The binder covers a stretch of the target where β-strands and their connecting loops lie beside an α-helix. Acidic side chains sit at the edges of this surface, and between them is a largely nonpolar area that includes a tryptophan. The target is a HicB family protein from an unclassified Oribacterium, possibly a single domain of it, and the binder is a helical minibinder of 69 residues.

Target sequence: MKTNIKKPKKTIEDYMKLPYRMVIVPDEEEGGYTLYFPDLPGCVTCVESLDEAKTMSENAKREWLMAAIEDGVDIKEPQEEYSGQLRLRMPKSLHRQLSRRASEEGVSLNQYVVYELGRAVTK

Starting binder sequence: QSLAEMASEIREGKPPDGVEAYRKFAERLAKSKRAQKAVEIAVEQLKKAEDVPESLRVAADFLERMAKQ

Backbone model:
Amino acid sequence: MKTNIKKPKKTIEDYMKLPYRMVIVPDEEEGGYTLYFPDLPGCVTCVESLDEAKTMSENAKREWLMAAIEDGVDIKEPQEEYSGQLRLRMPKSLHRQLSRRASEEGVSLNQYVVYELGRAVTK
Amino acid sequence: QSLAEMASEIREGKPPDGVEAYRKFAERLAKSKRAQKAVEIAVEQLKKAEDVPESLRVAADFLERMAKQ
Repeated sequence: MKTNIKKPKKTIEDYMKLPYRMVIVPDEEEGGYTLYFPDLPGCVTCVESLDEAKTMSENAKREWLMAAIEDGVDIKEPQEEYSGQLRLRMPKSLHRQLSRRASEEGVSLNQYVVYELGRAVTK
Repeated sequence: QSLAEMASEIREGKPPDGVEAYRKFAERLAKSKRAQKAVEIAVEQLKKAEDVPESLRVAADFLERMAKQ
């Protein structure tokens, strides 16, 4: 059956270069590993040793991409995964303390939280 | 062998090879917890995704049914 008349945004080789993250899950009972790509749903394979992981994961990714192009699926990229926005839920006491600190520094609550998180991630 | 490779063989309409590919993988599922886990991961990913290759969804559903036998 010939179904591929859609124009993909990129070639398969272009997609293969994108930094899709891979997860490696050891199997403690049988040994070996399951490999999957969270951003490519259904792109899963398994290997007996990590020596095989590069080759087998590349094969699985390539086959996934071929199926996606053939079926006309919009292939998501590991592009801008982060908008720079998030919503936080926190204890009332922490909210109060952050608000007080922001006021003492003369900045908004948001500015203060961003400043403190920036410090925390660079330690 | 990846799930995508099996789905591709079936989509090309190569009887009886497409049915035999699934049958062979079902036999591996019966003997390997690692293969069962791979199918479980794929099924869960495909359930949550909005736009995925339909051939993979079909293949995953088939393998899940075979694993329950």

All structures here are computed, as is every verdict on whether a mutation strengthens binding, weakens it or leaves it alone; nothing is measured. Each trial mutates the working design, the best binder found up to that point, and is compared with it.

## Trial 1: A49S

A49S leaves the modelled interaction essentially unchanged. The alanine, in the loop between the binder's third and fourth helices, rests against target P41, and serine does the same, with no sign that its hydroxyl finds a partner on the target. Nearby, binder A42 gains contact with target V44, while binder D51 leaves target V73 and comes close to the like-charged target D74. The starting sequence remains the working design.

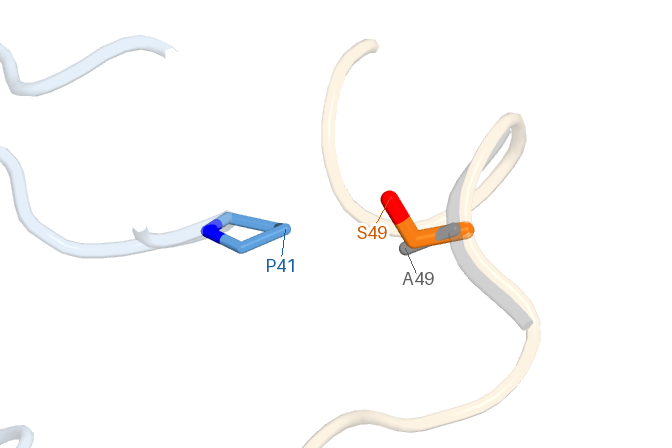
A49S beside target P41, with the old side chain in gray, the new one in orange and target residues in blue. The close-ups each come from a single predicted structure, whose polar contacts are dashed; the description keeps to bonds found in a majority of the models.

## Trial 2: V19I+L29F+K37R+P53A

With V19I+L29F+K37R+P53A, the modelled interaction gets much stronger. Positions 19 and 29, in the binder's second helix, have no lasting contact with the target before or after. In the third helix, K37 has none either, but arginine there forms salt bridges with target D27 and E29. In the fourth helix, P53 lies against target W64, A67, A68 and V73, and alanine gives up those contacts.

The binder also settles differently. Its first few residues leave target A60 and E63, while binder V58 meets target W64 and A67, and binder E54 meets target V73. Both the new charge pairing and the reseated fourth helix could contribute, but this trial cannot credit any single mutation. All four are carried forward in the working design.

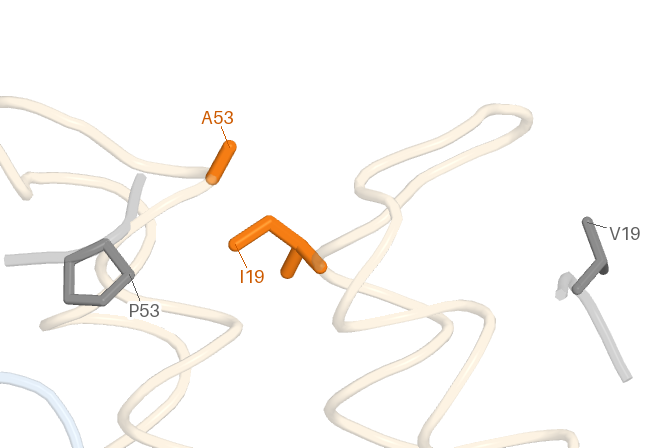
P53A and V19I, with the old binder laid onto the new pose and no target residue near enough to be drawn.

## Trial 3: F62E

F62E makes the modelled interaction much weaker. The phenylalanine, in the binder's fourth helix, touches target G42, C43, A60, E63 and W64, spanning the gap between a target loop and helix. Glutamate keeps only the contact with W64. The binder moves, and its R65 and M66 lose contacts along the target helix. The likely reason is that a charged group cannot replace an aromatic ring in this mostly nonpolar site, especially beside the acidic E63. The working design keeps F62.

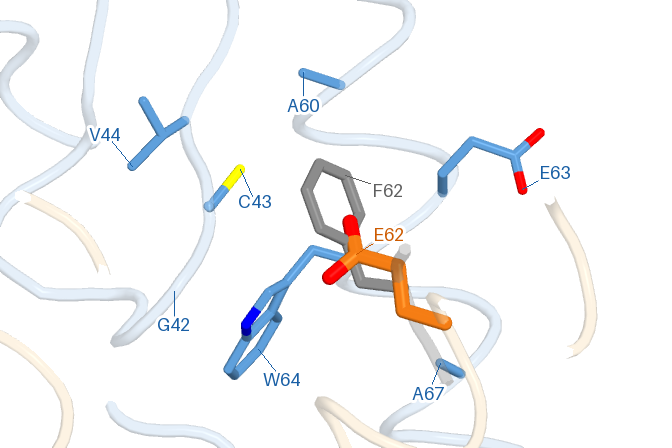
F62E among target G42, C43, V44, A60, E63, W64 and A67.

## Trial 4: D61K

After D61K, the modelled interaction is about as strong as before. The aspartate, in the binder's fourth helix, sits close to target D71, which shares its negative charge. Lysine removes that pairing and leans on target A67, and binder R57 gains a salt bridge to target D71. These changes look favorable but bring no clear benefit, perhaps because water screens charges at the rim of the interface. D61 stays.

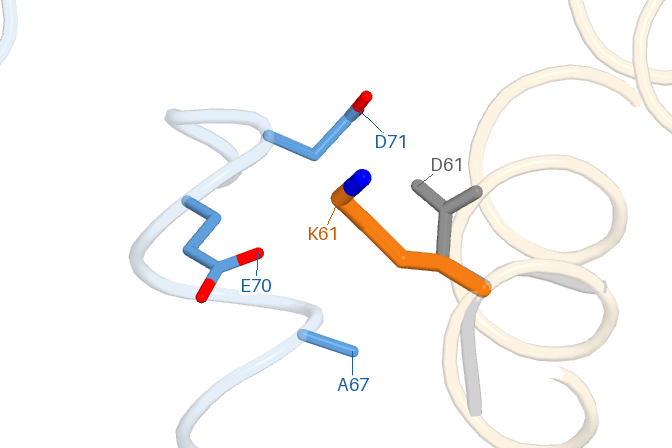
D61K near target A67, E70 and D71.

## Trial 5: S32Q

The modelled interaction gets weaker with S32Q. The serine, in the loop leading into the binder's third helix, only grazes target E30, and glutamine makes no persistent contact. The larger losses fall on its neighbors: binder K33 and R34 lose their backbone hydrogen bonds to target E30, and R34 also leaves target D27. The longer side chain may disturb how this turn sits against the target's acidic loop. The mutation is dropped.

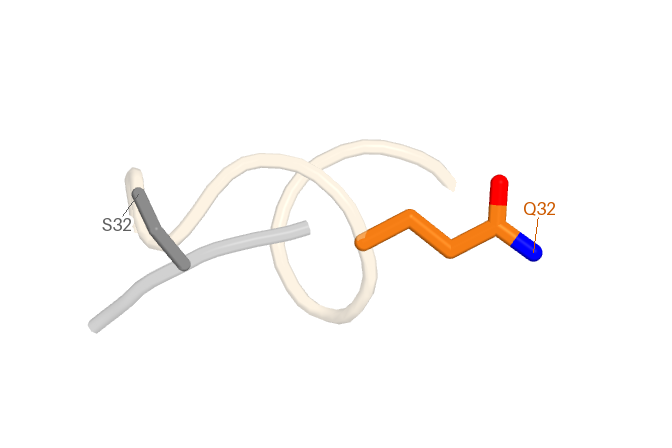
S32Q, with the old binder laid onto the new pose and no target residue within drawing range.

## Trial 6: R65Y

R65Y makes no appreciable difference to the modelled interaction. Arginine, late in the binder's fourth helix, lies along target E63, M66 and A67 and forms salt bridges with target E63 and E70. Tyrosine touches E63 and hydrogen-bonds to it. Elsewhere, binder S55 reaches target P41, binder M66 leaves target A60 and E63, and binder Q69 loses its hydrogen bond to target N59. The salt bridges therefore appear replaceable, though the working design retains R65.

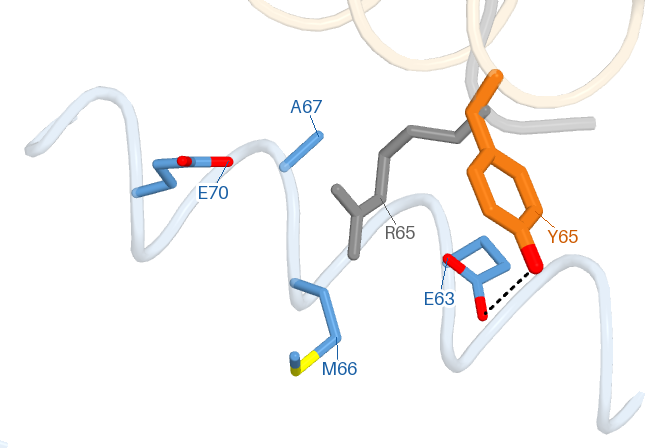
R65Y alongside target E63, M66, A67 and E70.

## Trial 7: R37Q+A42L+E54D+F62E

Under R37Q+A42L+E54D+F62E, the modelled interaction becomes far weaker. The variant cannot be placed reliably on the target, so only the earlier contacts can be described. In the working design, R37 pairs with target D27 and E29, A42 brushes target G42 and V44, E54 touches target V73, and F62 fills the site beside target W64. F62E is very damaging alone and could account for the result, although the other mutations may add to it. None is kept.

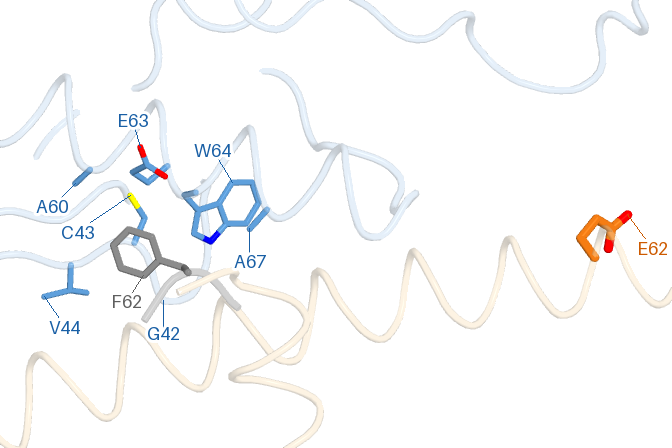
F62E with target G42, C43, V44, A60, E63, W64 and A67, the variant being laid onto the earlier design's pose.

## Trial 8: R57Q

The strength of the modelled interaction holds steady with R57Q. This arginine in the binder's fourth helix makes only glancing contact with target D71 and V73. Glutamine settles against D71, while binder R65 loses some contact with target E63. A positive charge at position 57 seems to contribute little, despite the acid nearby. The working design is unchanged.

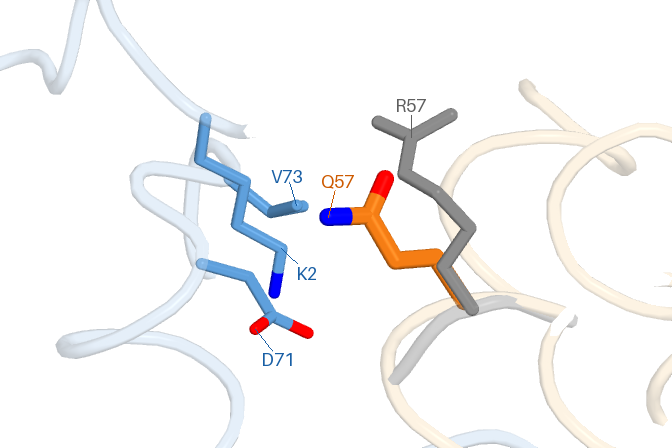
R57Q with target K2, D71 and V73.

## Trial 9: E54D

E54D neither strengthens nor weakens the modelled interaction to any clear degree. Near the start of the binder's fourth helix, glutamate and aspartate both rest against target V73. Shortening the side chain by a methylene preserves its charge and its contact, which suggests that reach matters little here. E54 is retained.

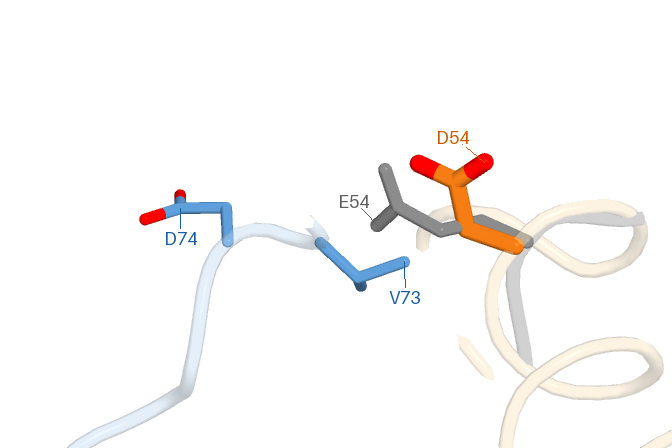
E54D next to target V73 and D74.

## Trial 10: R57M

With R57M, the modelled interaction stays at about the same strength. Methionine replaces arginine's light touch on target D71 and V73 with a steadier contact on D71, much as glutamine does. Charged, polar and nonpolar side chains thus fare alike at binder position 57, as expected of a peripheral site. The mutation is not adopted.

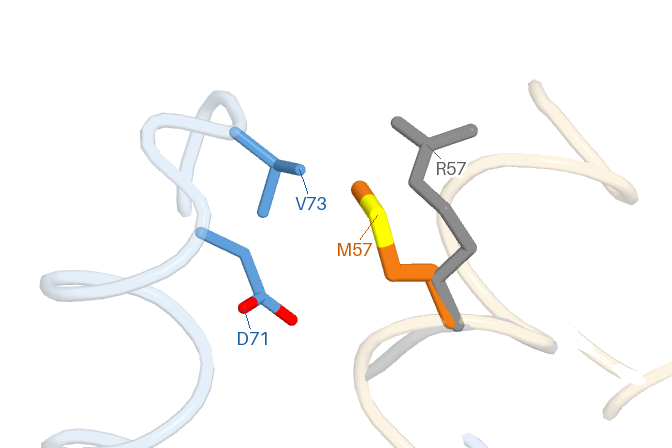
R57M beside target D71 and V73.

## Trial 11: R37Q

R37Q on its own has no clear effect on the modelled interaction. The salt bridges from the binder's third helix to target D27 and E29 disappear, and glutamine merely skims target V25. Binder R34 loses its backbone hydrogen bond to target E30 but gains contact with target Y33, and binder A42 closes on target V44.

This revises the reading of trial 2: the salt bridges, conspicuous as they are, seem unlikely to be the main source of that gain. It also suggests that losing R34's bond to E30 does not alone explain trial 5. R37 remains in the working design.

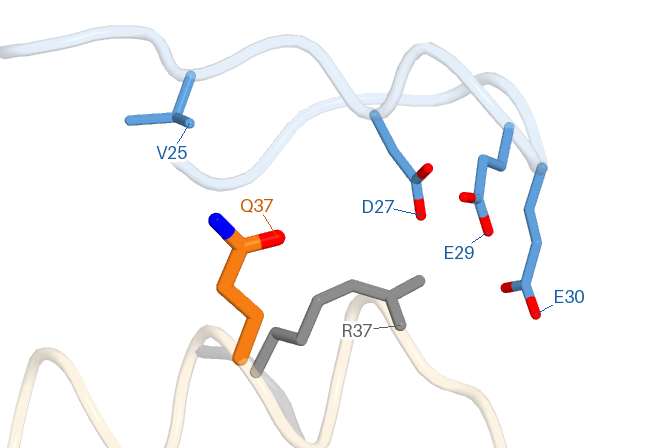
R37Q near target V25, D27, E29 and E30.

## Trial 12: S32T

S32T preserves the modelled interaction at roughly its existing strength. Like serine, threonine in this binder loop just brushes target E30, and binder R34 picks up a contact with target Y33. Set beside S32Q, the result suggests that the turn accepts a short hydroxyl-bearing side chain more readily than a long one. The working design keeps serine.

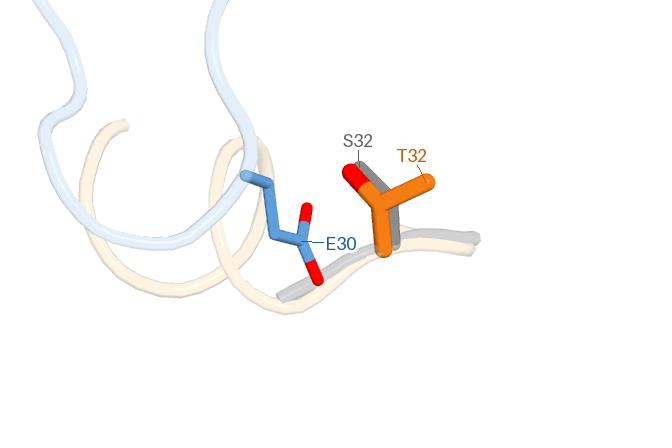
S32T beside target E30.

## Trial 13: L46Y

Little changes in the modelled interaction with L46Y. Leucine, late in the binder's third helix, lies against target P41, and the larger tyrosine extends to target G42 as well. However, binder F62 loses its own contact with G42, and binder D61 gains a contact with target A67 while binder V58 loses one. The ring appears to redistribute contact without a net benefit, and L46 stays.

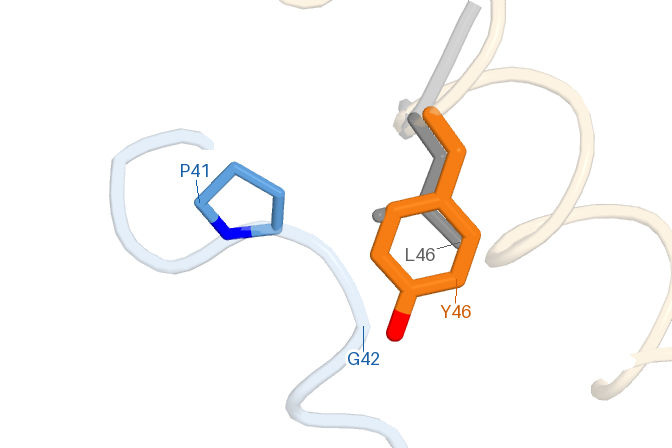
L46Y against target P41 and G42.

## Trial 14: R34A+A35V+A42L+L46E

R34A+A35V+A42L+L46E sharply weakens the modelled interaction. No dependable binding arrangement emerges for this variant, whose mutations all lie in the binder's third helix. In the working design, R34 lies against target D27, G32 and C46, hydrogen-bonds to target E30 and G31, and forms a salt bridge with target E48. Alanine cannot supply that side-chain reach or charge.

Binder A35 lightly touches target C46, as binder A42 does target G42 and V44, so larger residues might crowd those spots. L46E puts a charge where leucine meets target P41. Any of these could be responsible, and the whole set is discarded.

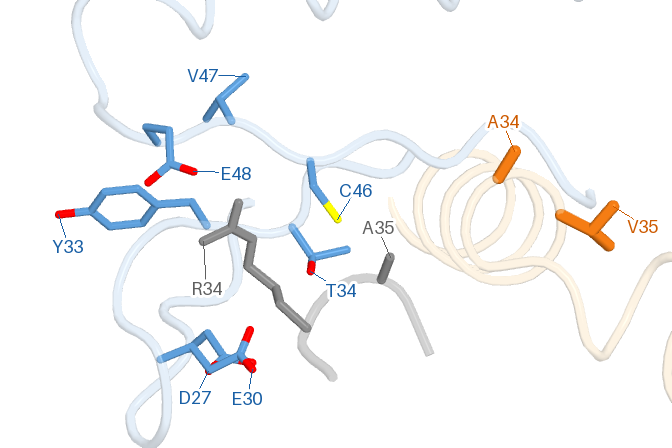
R34A and A35V with target D27, E30, Y33, T34, C46, V47 and E48, the variant being laid onto the earlier design's pose.

## Trial 15: S32R+K33R+I41E+R65F

The modelled interaction gets much weaker with S32R+K33R+I41E+R65F. Again the binder's placement is too uncertain for new contacts to be read. S32R lengthens a side chain where glutamine is unfavorable, and K33R alters the neighbor whose backbone bonds to target E30. I41E, in the third helix, substitutes an acid for a nonpolar contact with target Y36. R65F removes the salt bridges to target E63 and E70, a loss tolerated with tyrosine. S32R and I41E are plausible causes, but neither is tested alone. The working design stands.

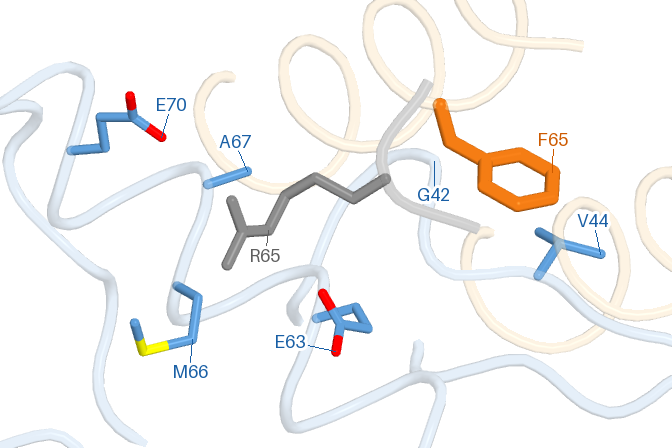
R65F with target G42, V44, E63, M66, A67 and E70, shown with the variant laid onto the earlier design's pose.

## Trial 16: P15S

P15S makes the modelled interaction stronger. The position lies in the loop between the binder's first and second helices, and neither proline nor serine has a sustained contact with the target, so the contacts do not explain the gain. Serine allows more backbone freedom and might help the helices settle, but that is conjecture. The mutation joins the working design.

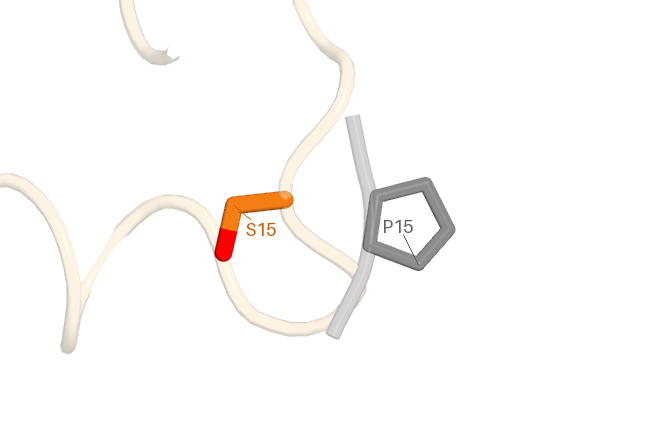
P15S, with no target residue close enough to appear.

## The resulting design and its interface

The best design overall carries P15S+V19I+L29F+K37R+P53A. Its modelled interaction is much stronger than that of the starting binder, and its interface is predicted with confidence.

Final binder sequence: QSLAEMASEIREGKSPDGIEAYRKFAERFAKSKRAQRAVEIAVEQLKKAEDVAESLRVAADFLERMAKQ

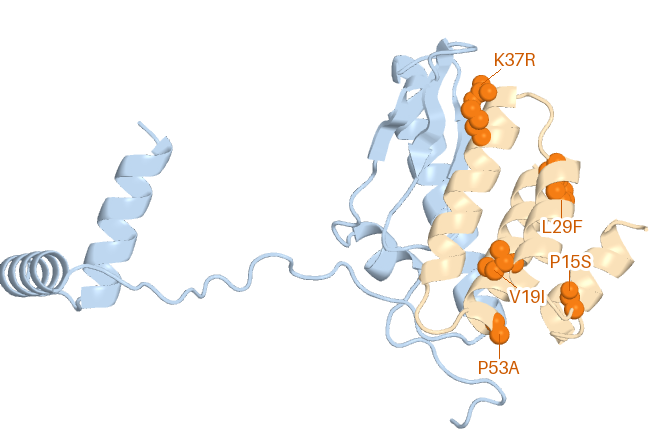
The whole final complex, with the target in pale blue, the binder in pale orange and side chains that differ from the start as orange spheres.

The predictions favor a binder that presents its third and fourth helices to this surface. The clearest preference is at binder position 62, where a large nonpolar ring fills the site formed by target G42, C43, A60, E63 and W64. Binder V58 extends this nonpolar contact over target W64, A67, A68 and V73, and binder M66 covers target A60 and E63, although neither is varied.

Along the third helix, the favored design has a long basic side chain at R34 reaching target G31 and E48, and nonpolar side chains at I41 and L46 against target Y36 and P41. Binder Q45 hydrogen-bonds to the backbone of target F37 and G42. Support for these choices comes from contacts and, except for Q45, combined mutations, so it is less direct. A short serine or threonine suits binder position 32.

Binder positions 37, 54, 57, 61 and 65 tolerate the single substitutions tried, and their charge pairings appear less decisive than they look. Positions away from the interface, such as 15, can still matter. The predictions argue against an acid at position 62 and glutamine at position 32. More tentatively, they argue against truncating R34, enlarging A35 or A42, or placing acids at positions 41 and 46.